Designing a minibinder against a pyridoxamine 5'-phosphate oxidase domain protein

The target is a protein from Bacillota that contains a pyridoxamine 5'-phosphate oxidase N-terminal domain.

Target sequence: MNPVSLKQIMSLVEEAGTIIVSSTDENGYPNTKQMFKKVHEGLTKFWFSTNTSSIRTRQFLANSKACLYFAGKNNGLMLIGEMKVCRDSESRAMIWTEGDEKYYPLGVDDPDYCVFEFNSISGNYYFNLEKHLFTIAELNKVDKE

Starting binder, 66 residues: QELSPEEEERAAELLKRLKAIKRENARAAGVPEAEAIAAGPDYTEEDLAGFTEEERELIFNFLLFV

Predicted complex (target, then binder):
Amino acid sequence: MNPVSLKQIMSLVEEAGTIIVSSTDENGYPNTKQMFKKVHEGLTKFWFSTNTSSIRTRQFLANSKACLYFAGKNNGLMLIGEMKVCRDSESRAMIWTEGDEKYYPLGVDDPDYCVFEFNSISGNYYFNLEKHLFTIAELNKVDKE
Amino acid sequence: QELSPEEEERAAELLKRLKAIKRENARAAGVPEAEAIAAGPDYTEEDLAGFTEEERELIFNFLLFV
């Protein structure tokens, strides 16, 4: 991927307050939900927090295949990857943010608090009537520079 | 779509109450929390019974992106 497209992609990702998250229901249909972006590492990993009891938690436990979409004013980015449901104390502590007690009243150990970790495999960046397909392996070579 | 700070504070308080009720209902029915996750919707009719339609809407709006 050229450096200009990567800069545009990173700007879109960093400006996003929410991300459209796609999962698969038990009948094989795609489901989507807009979710708060918590933390990310470049384009490689994205984290979310949500309710352990949510339907998305059940769906990702049953089928980890996932998609993230970032809608820009004049561009769009789709990331394809795997969603990991993380309930361990290390993941919960890492993603816990001051103010989260409003959503999870029993604190970082609230049984209805869990973390999603999205691991990117590939993406498609759409800008100016062009499509820019890439793999994360390609970006990892560039990011090390 | 965006809640005011006062609406967020109210919604957080209602959610705290709703989660306490859900936990008690699951315990009374003998349903472990893990099993409740697998079984269906986030909140049952029994969980929501004591909340007005306005209160339910405020909670749902608060949780919209969670």

The site on the target has three parts: a strand surface with Thr18 and Lys33 to Phe36, a largely polar stretch from Ser49 to Arg58, and a helix and loop running from Glu101 to Asp112. The binder lays its first helix along this third part, brings its second helix and the following loop to the polar stretch, and reaches Tyr103 and the strands with its fourth helix and tail.

Nothing here is measured in a lab: the structures are predicted, and each effect is judged from the computed interface. Every swap is made in the binder, on the best design so far, and is compared with that design.

The first design combines Glu8Ser and Val66Ala, and computed binding goes down. Binder Glu8 only grazes target Lys102, whereas Val66, at the end of the tail, rests against target Phe36 and Tyr103 and hydrogen bonds through its backbone to Lys33 and Thr50. Alanine may be too small to cover those rings, but the variant cannot be placed reliably and the two swaps are not separated.

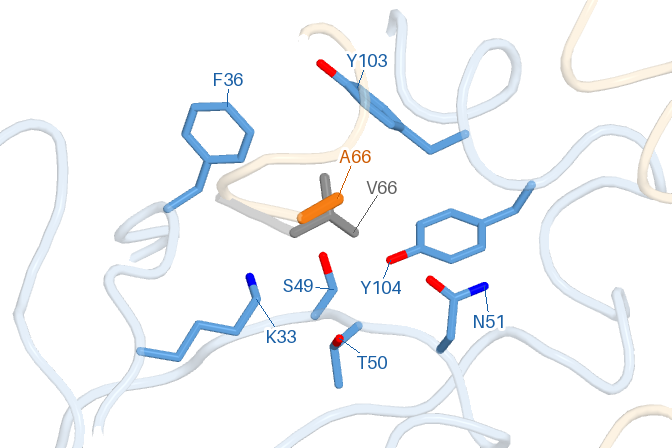
Val66Ala near target Lys33, Phe36, Thr50 and Tyr103, with the old side chain in gray, the new one in orange and target residues in blue. Dashes in these pictures mark polar contacts in a single prediction; the text follows the consensus of the predictions, so the two can differ.

Phe62Arg is predicted to weaken binding greatly. In the binder's fourth helix, Phe62 lies against target Lys102 and Tyr103, and with arginine no dependable binding arrangement emerges. A ring suits a tyrosine and the hydrocarbon stem of a lysine, so the swap probably trades good packing for an unwelcome positive charge.

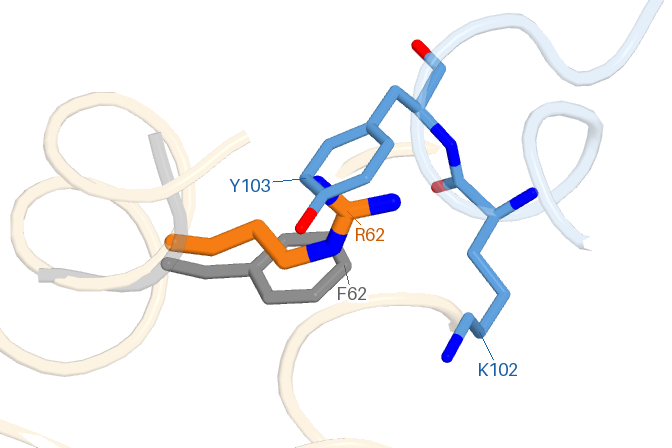
Phe62Arg beside target Lys102 and Tyr103, with the variant laid onto the earlier design's pose.

Leu63Phe is computed to be strongly unfavorable. Binder Leu63, in the same helix, only brushes target Lys33, Asn51 and Tyr103, yet the variant's placement becomes uncertain. Such light contacts do not explain the loss, though the rigid ring may lack room.

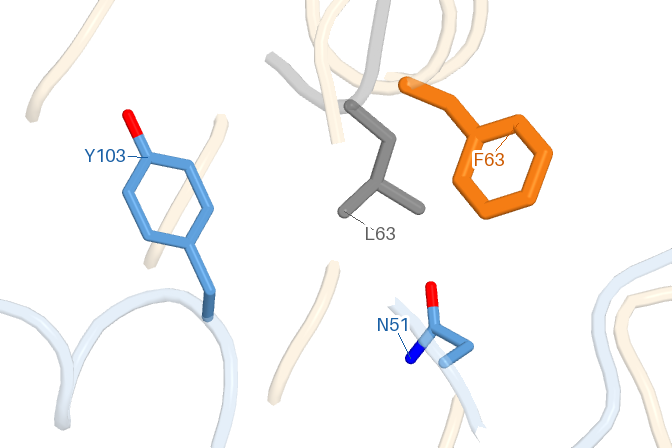
Leu63Phe beside target Asn51 and Tyr103.

Ile37Ala with Asp42Asn leaves computed binding about the same. In the binder's second helix, Ile37 sits against target Thr52 and Ser53, while alanine just reaches Pro111. In the following loop, Asp42 hydrogen bonds to the backbone of target Ser54, while asparagine finds no lasting partner. New contacts may compensate, as binder Ala38 meets target Pro111 and the backbone of binder Gly40 bonds to target Ser53. The starting design is retained.

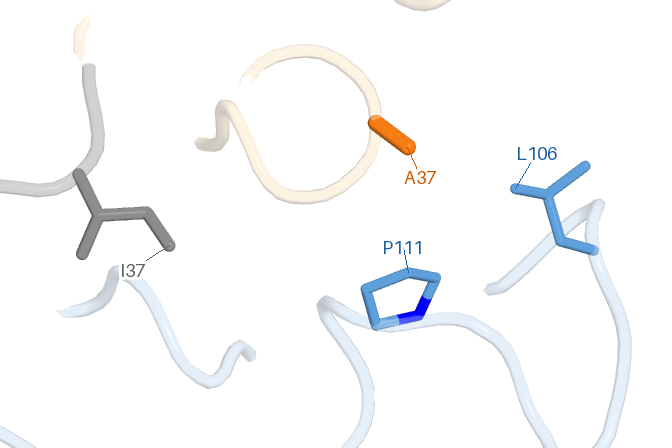
Ile37Ala near target Leu106 and Pro111, with the old binder laid onto the new pose.

Lys16His is predicted to strengthen binding. Lysine at this position in the first helix simply leans on target Pro105. Histidine keeps that contact and adds hydrogen bonds to the backbone of target Glu101 and Lys102, although binder Ile37 leaves target Thr52 and Ser53. A compact ring that can both pack and hydrogen bond seems to suit this spot. This becomes the best design so far.

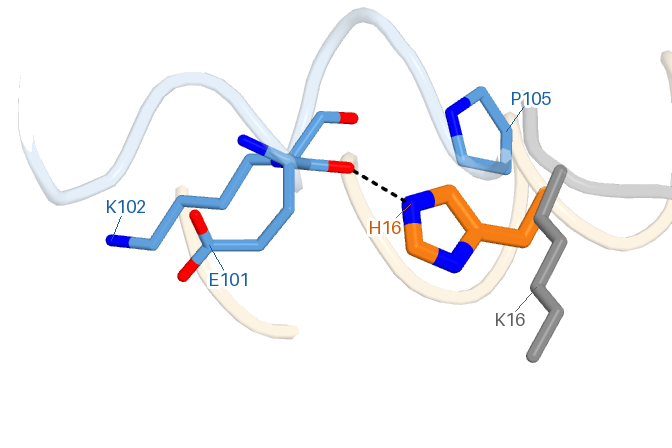
Lys16His beside target Glu101, Lys102 and Pro105.

With Ala12Leu and Lys19Ala, both in the first helix, computed binding falls sharply. Binder Ala12 sits against target Lys102. Binder Lys19 hydrogen bonds to target Asn51 and the Tyr103 backbone, lies along Pro105 and forms a salt bridge with Asp112. Alanine cannot supply those polar links, and leucine might crowd its neighbor, but the variant has no trustworthy pose and neither swap can be singled out.

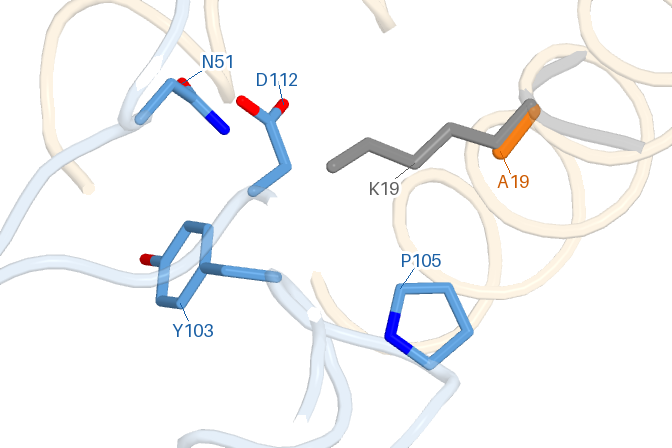
Lys19Ala near target Asn51, Tyr103, Pro105 and Asp112, with the variant laid onto the earlier design's pose.

The pair Glu35Asp and Gly40Ser is predicted to be advantageous. Binder position 35, in the second helix, has no consistent target contact with either side chain. In the loop, Gly40 makes a backbone hydrogen bond to target Ser53, whereas serine only skims Arg58. Elsewhere, binder Arg23 regains a contact with target Leu106 that it has in the starting design. These shifts do not clearly explain the gain or assign it to one swap. Both are carried forward.

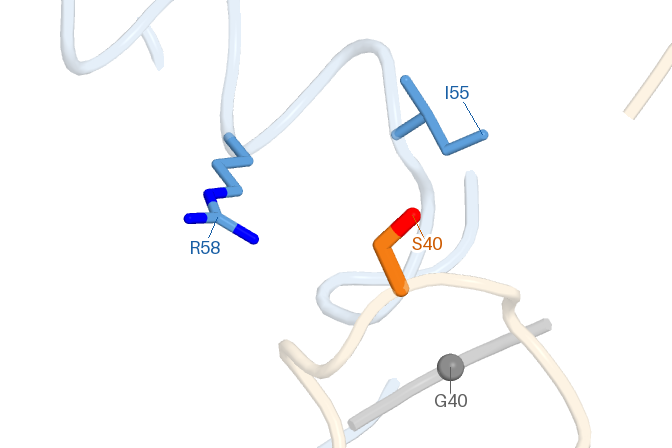
Gly40Ser near target Ile55 and Arg58, with the old binder laid onto the new pose.

Arg23Gln together with Leu63Asn is computed to be unfavorable. Glutamine in the first helix loses the arginine's contact with target Leu106. At binder position 63, light touches on target Lys33 and Tyr103 shrink to Tyr103 alone. Binder His16 gains packing against target Lys102, but both swaps remove hydrocarbon surface, which may matter more.

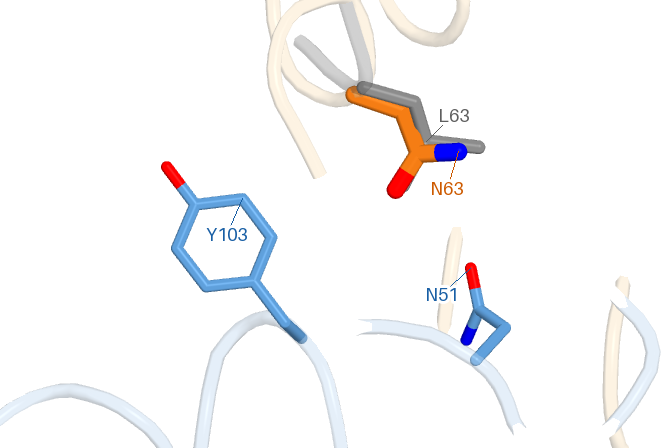
Leu63Asn beside target Asn51 and Tyr103.

Lys19Tyr is predicted to weaken binding. Tyrosine still hydrogen bonds to target Asn51 and covers Pro105, but the bond to the Tyr103 backbone and the salt bridge with Asp112 are gone. A neutral ring apparently cannot stand in for lysine's charged tip.

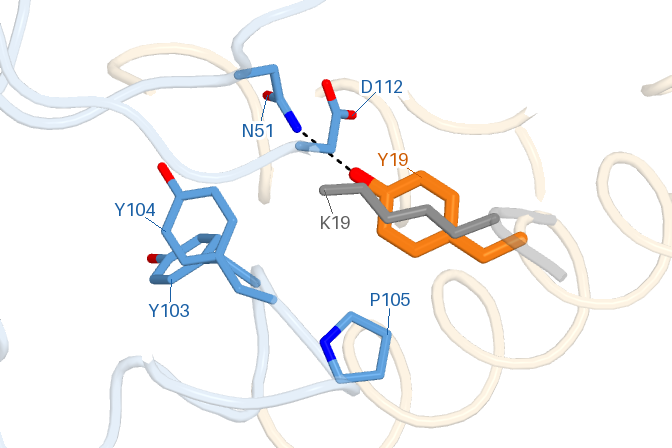
Lys19Tyr among target Asn51, Tyr103, Pro105 and Asp112.

Computed binding goes down with Phe62Val. Where phenylalanine presses against target Lys102 and Tyr103, valine scarcely reaches either. Taken with the arginine result, this suggests that the position needs a side chain that is both large and nonpolar.

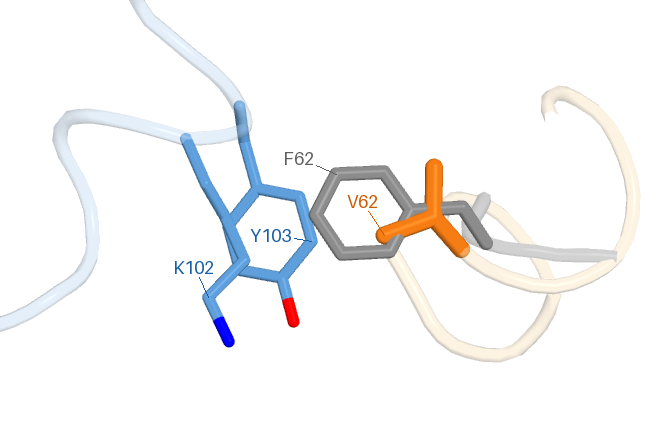
Phe62Val beside target Lys102 and Tyr103.

His16Lys with Phe65Pro is predicted to be very damaging. Going back to lysine keeps the contact with target Pro105 but gives up the bonds to the Glu101 and Lys102 backbone. In the binder's tail, Phe65 spreads over target Thr18, Gln34, Met35 and Phe36. Proline keeps the backbone hydrogen bond with Phe36 but covers only Gln34 and Phe36. Binder Arg23 also leaves target Leu106. Since the first swap undoes an earlier gain and the second reduces packing, both probably contribute.

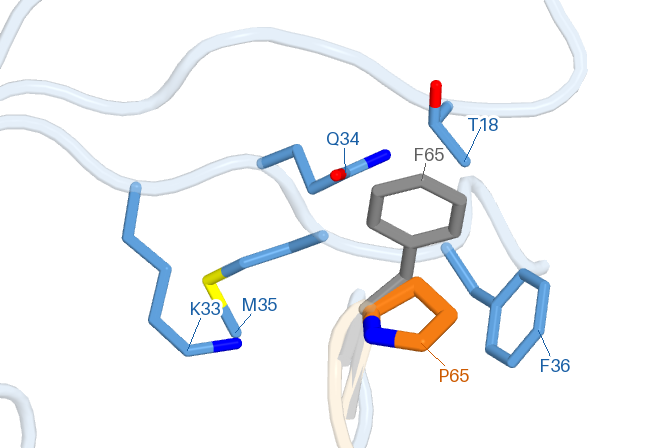
Phe65Pro against target Thr18 and Lys33 to Phe36.

Arg23Val is computed to be unfavorable. Arginine lies against target Leu106, while valine makes no persistent contact. Glutamine loses the same contact, so reach seems to be what counts, with arginine's long stem offering packing surface that shorter residues cannot deliver.

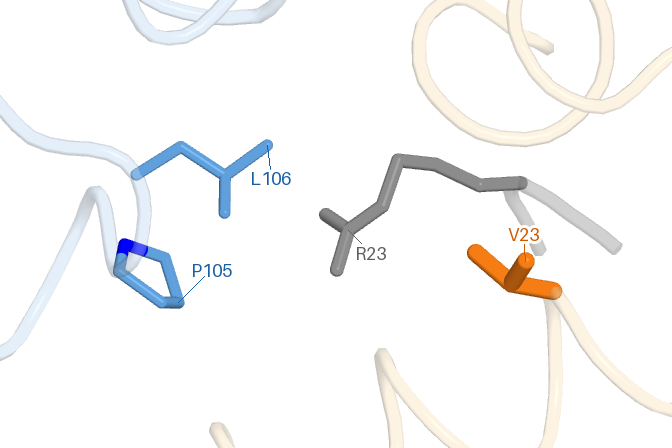
Arg23Val near target Pro105 and Leu106.

Lys19Arg lowers computed binding. Arginine stays on target Pro105, but its salt bridge goes to Asp110 instead of Asp112, and the hydrogen bonds to Asn51 and Tyr103 disappear. New contacts from binder Ala38 to target Thr52 and Pro111, and from the backbone of binder Ser40 to target Ser53, do not make up for this. Positive charge alone appears insufficient, and lysine's length and compact tip probably matter too.

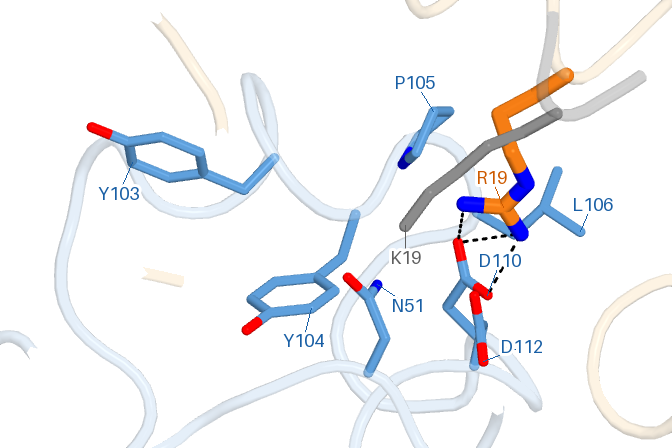
Lys19Arg among target Asn51, Tyr103, Pro105, Asp110 and Asp112.

Phe65Ile and Val66Tyr together are predicted to weaken binding greatly. Isoleucine touches only target Phe36, losing the wider strand surface and the backbone hydrogen bond. Tyrosine keeps the backbone bond to target Lys33 but loses valine's fit against Phe36 and Tyr103, although binder Leu63 now settles on that Tyr103. The tail seems to fit better with a broad ring followed by a small branched residue, but the cost of each swap is unknown.

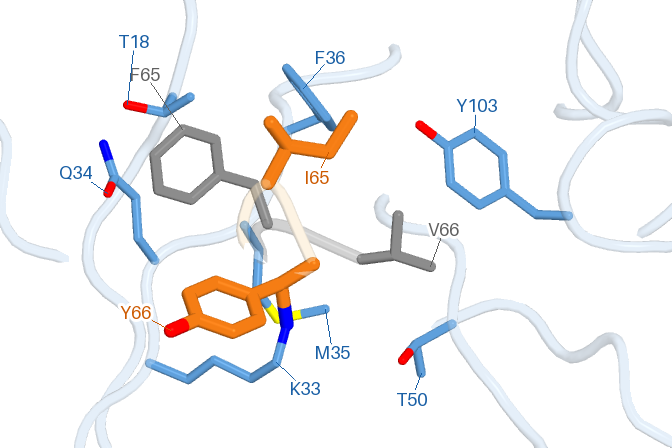
Phe65Ile and Val66Tyr near target Thr18, Lys33 to Phe36, Thr50 and Tyr103.

With Glu33Asp and Phe65Pro, computed binding drops steeply. Before the swaps, binder Glu33 in the second helix rests on target Pro111, and binder Phe65 covers the strands. Afterward the complex is too uncertain for contacts to be read, so this design alone cannot apportion the loss.

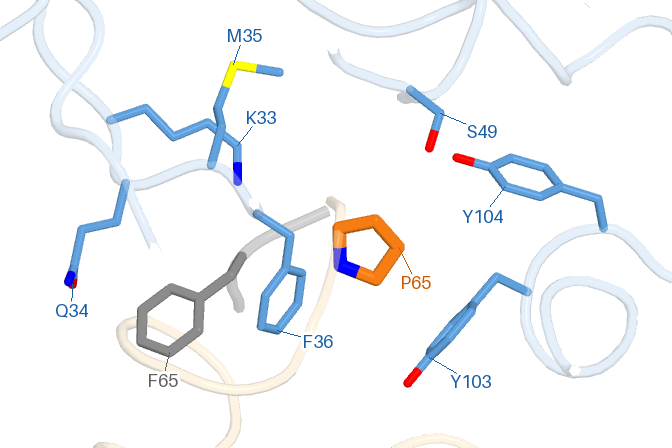
Phe65Pro near target Lys33 to Phe36, Ser49, Tyr103 and Tyr104.

Glu33Asp alone is predicted to be tolerated, with little change either way. The shorter aspartate loses target Pro111, while binder Ala38 picks up target Thr52. The Pro111 contact therefore looks dispensable, which points to Phe65Pro as the main cause of the preceding loss. The swap is not kept.

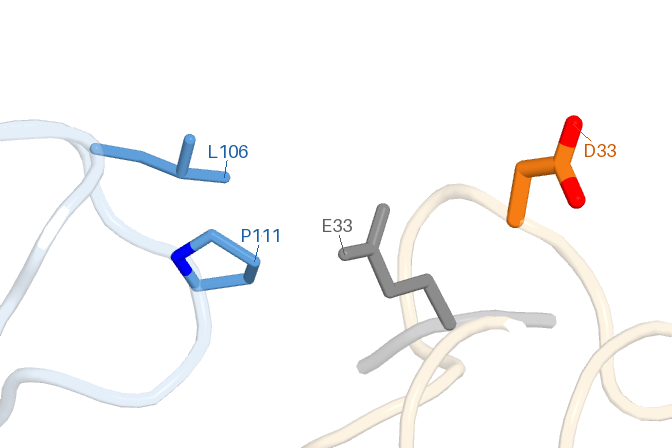
Glu33Asp near target Leu106 and Pro111.

Ala39Asp leaves computed binding essentially unchanged. Neither residue at this position in the second helix engages the target, which is probably why an added charge matters little. The best design so far stays as it is.

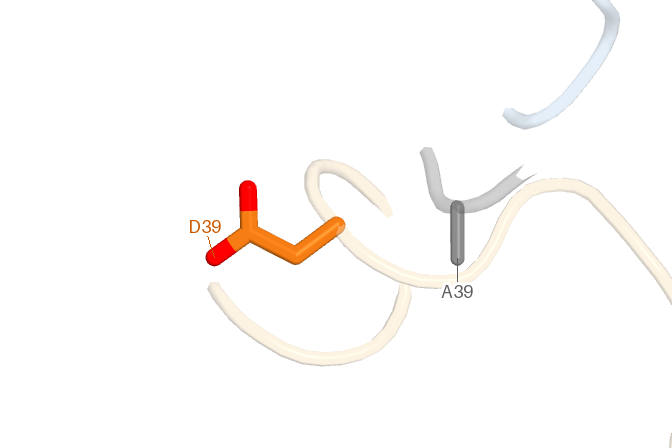
Ala39Asp, with no target residue close enough to be drawn.

Asp42Glu is predicted to strengthen binding greatly. In the best design so far, this loop aspartate only grazes target Ser53, Ser54 and Ile55. Glutamate hydrogen bonds to target Asn51 and nestles against Asn51, Ser53 and Ser54. Binder Tyr43 also gains a hydrogen bond to target Asn51, and binder Lys22 a salt bridge with target Asp112. The charge is unchanged, so the extra methylene likely provides the reach to seat the loop on the polar stretch. The swap is kept.

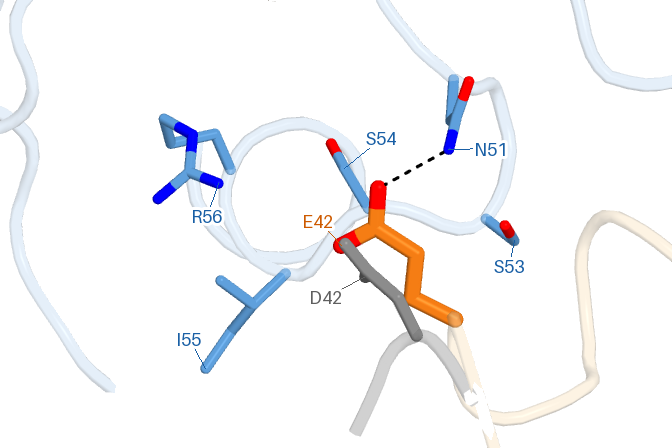
Asp42Glu beside target Asn51, Ser53, Ser54, Ile55 and Arg56.

The design with Asp42Glu is the best overall. It also carries Lys16His, Glu35Asp and Gly40Ser, its interface is modelled with confidence, and its predicted binding is far better than that of the start.

Final sequence: QELSPEEEERAAELLHRLKAIKRENARAAGVPEADAIAASPEYTEEDLAGFTEEERELIFNFLLFV

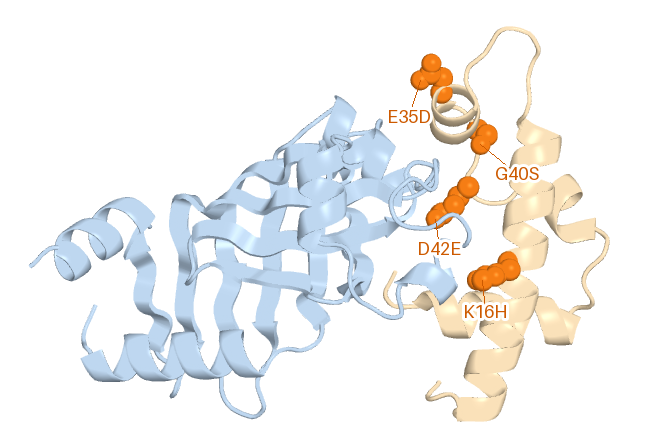
The whole final complex, with the target in pale blue, the binder in pale orange and the side chains that differ from the start as orange spheres.

Against the target's helix and loop, the predictions favor histidine at binder position 16, bonding to the backbone of target Glu101 and Lys102, and lysine at 19, linking target Asn51, Tyr103 and Asp112. They also favor a long side chain such as arginine at 23 to reach target Leu106. Against the polar stretch they favor glutamate at binder position 42, which comes with supporting contacts from binder Lys22 and Tyr43.

For nonpolar packing, the predictions favor phenylalanine at binder position 62, on target Lys102 and Tyr103, and at 65, across the strands. Binder Leu63 is best left in place, as is Val66, although the latter is only swapped in pairs. The changes to avoid are arginine or valine at 62, phenylalanine at 63, proline at 65, valine at 23, and tyrosine or even arginine at 19. Binder positions 33, 37 and 39 appear more forgiving. Across this site, the predictions favor matching a side chain's length and shape as carefully as its charge.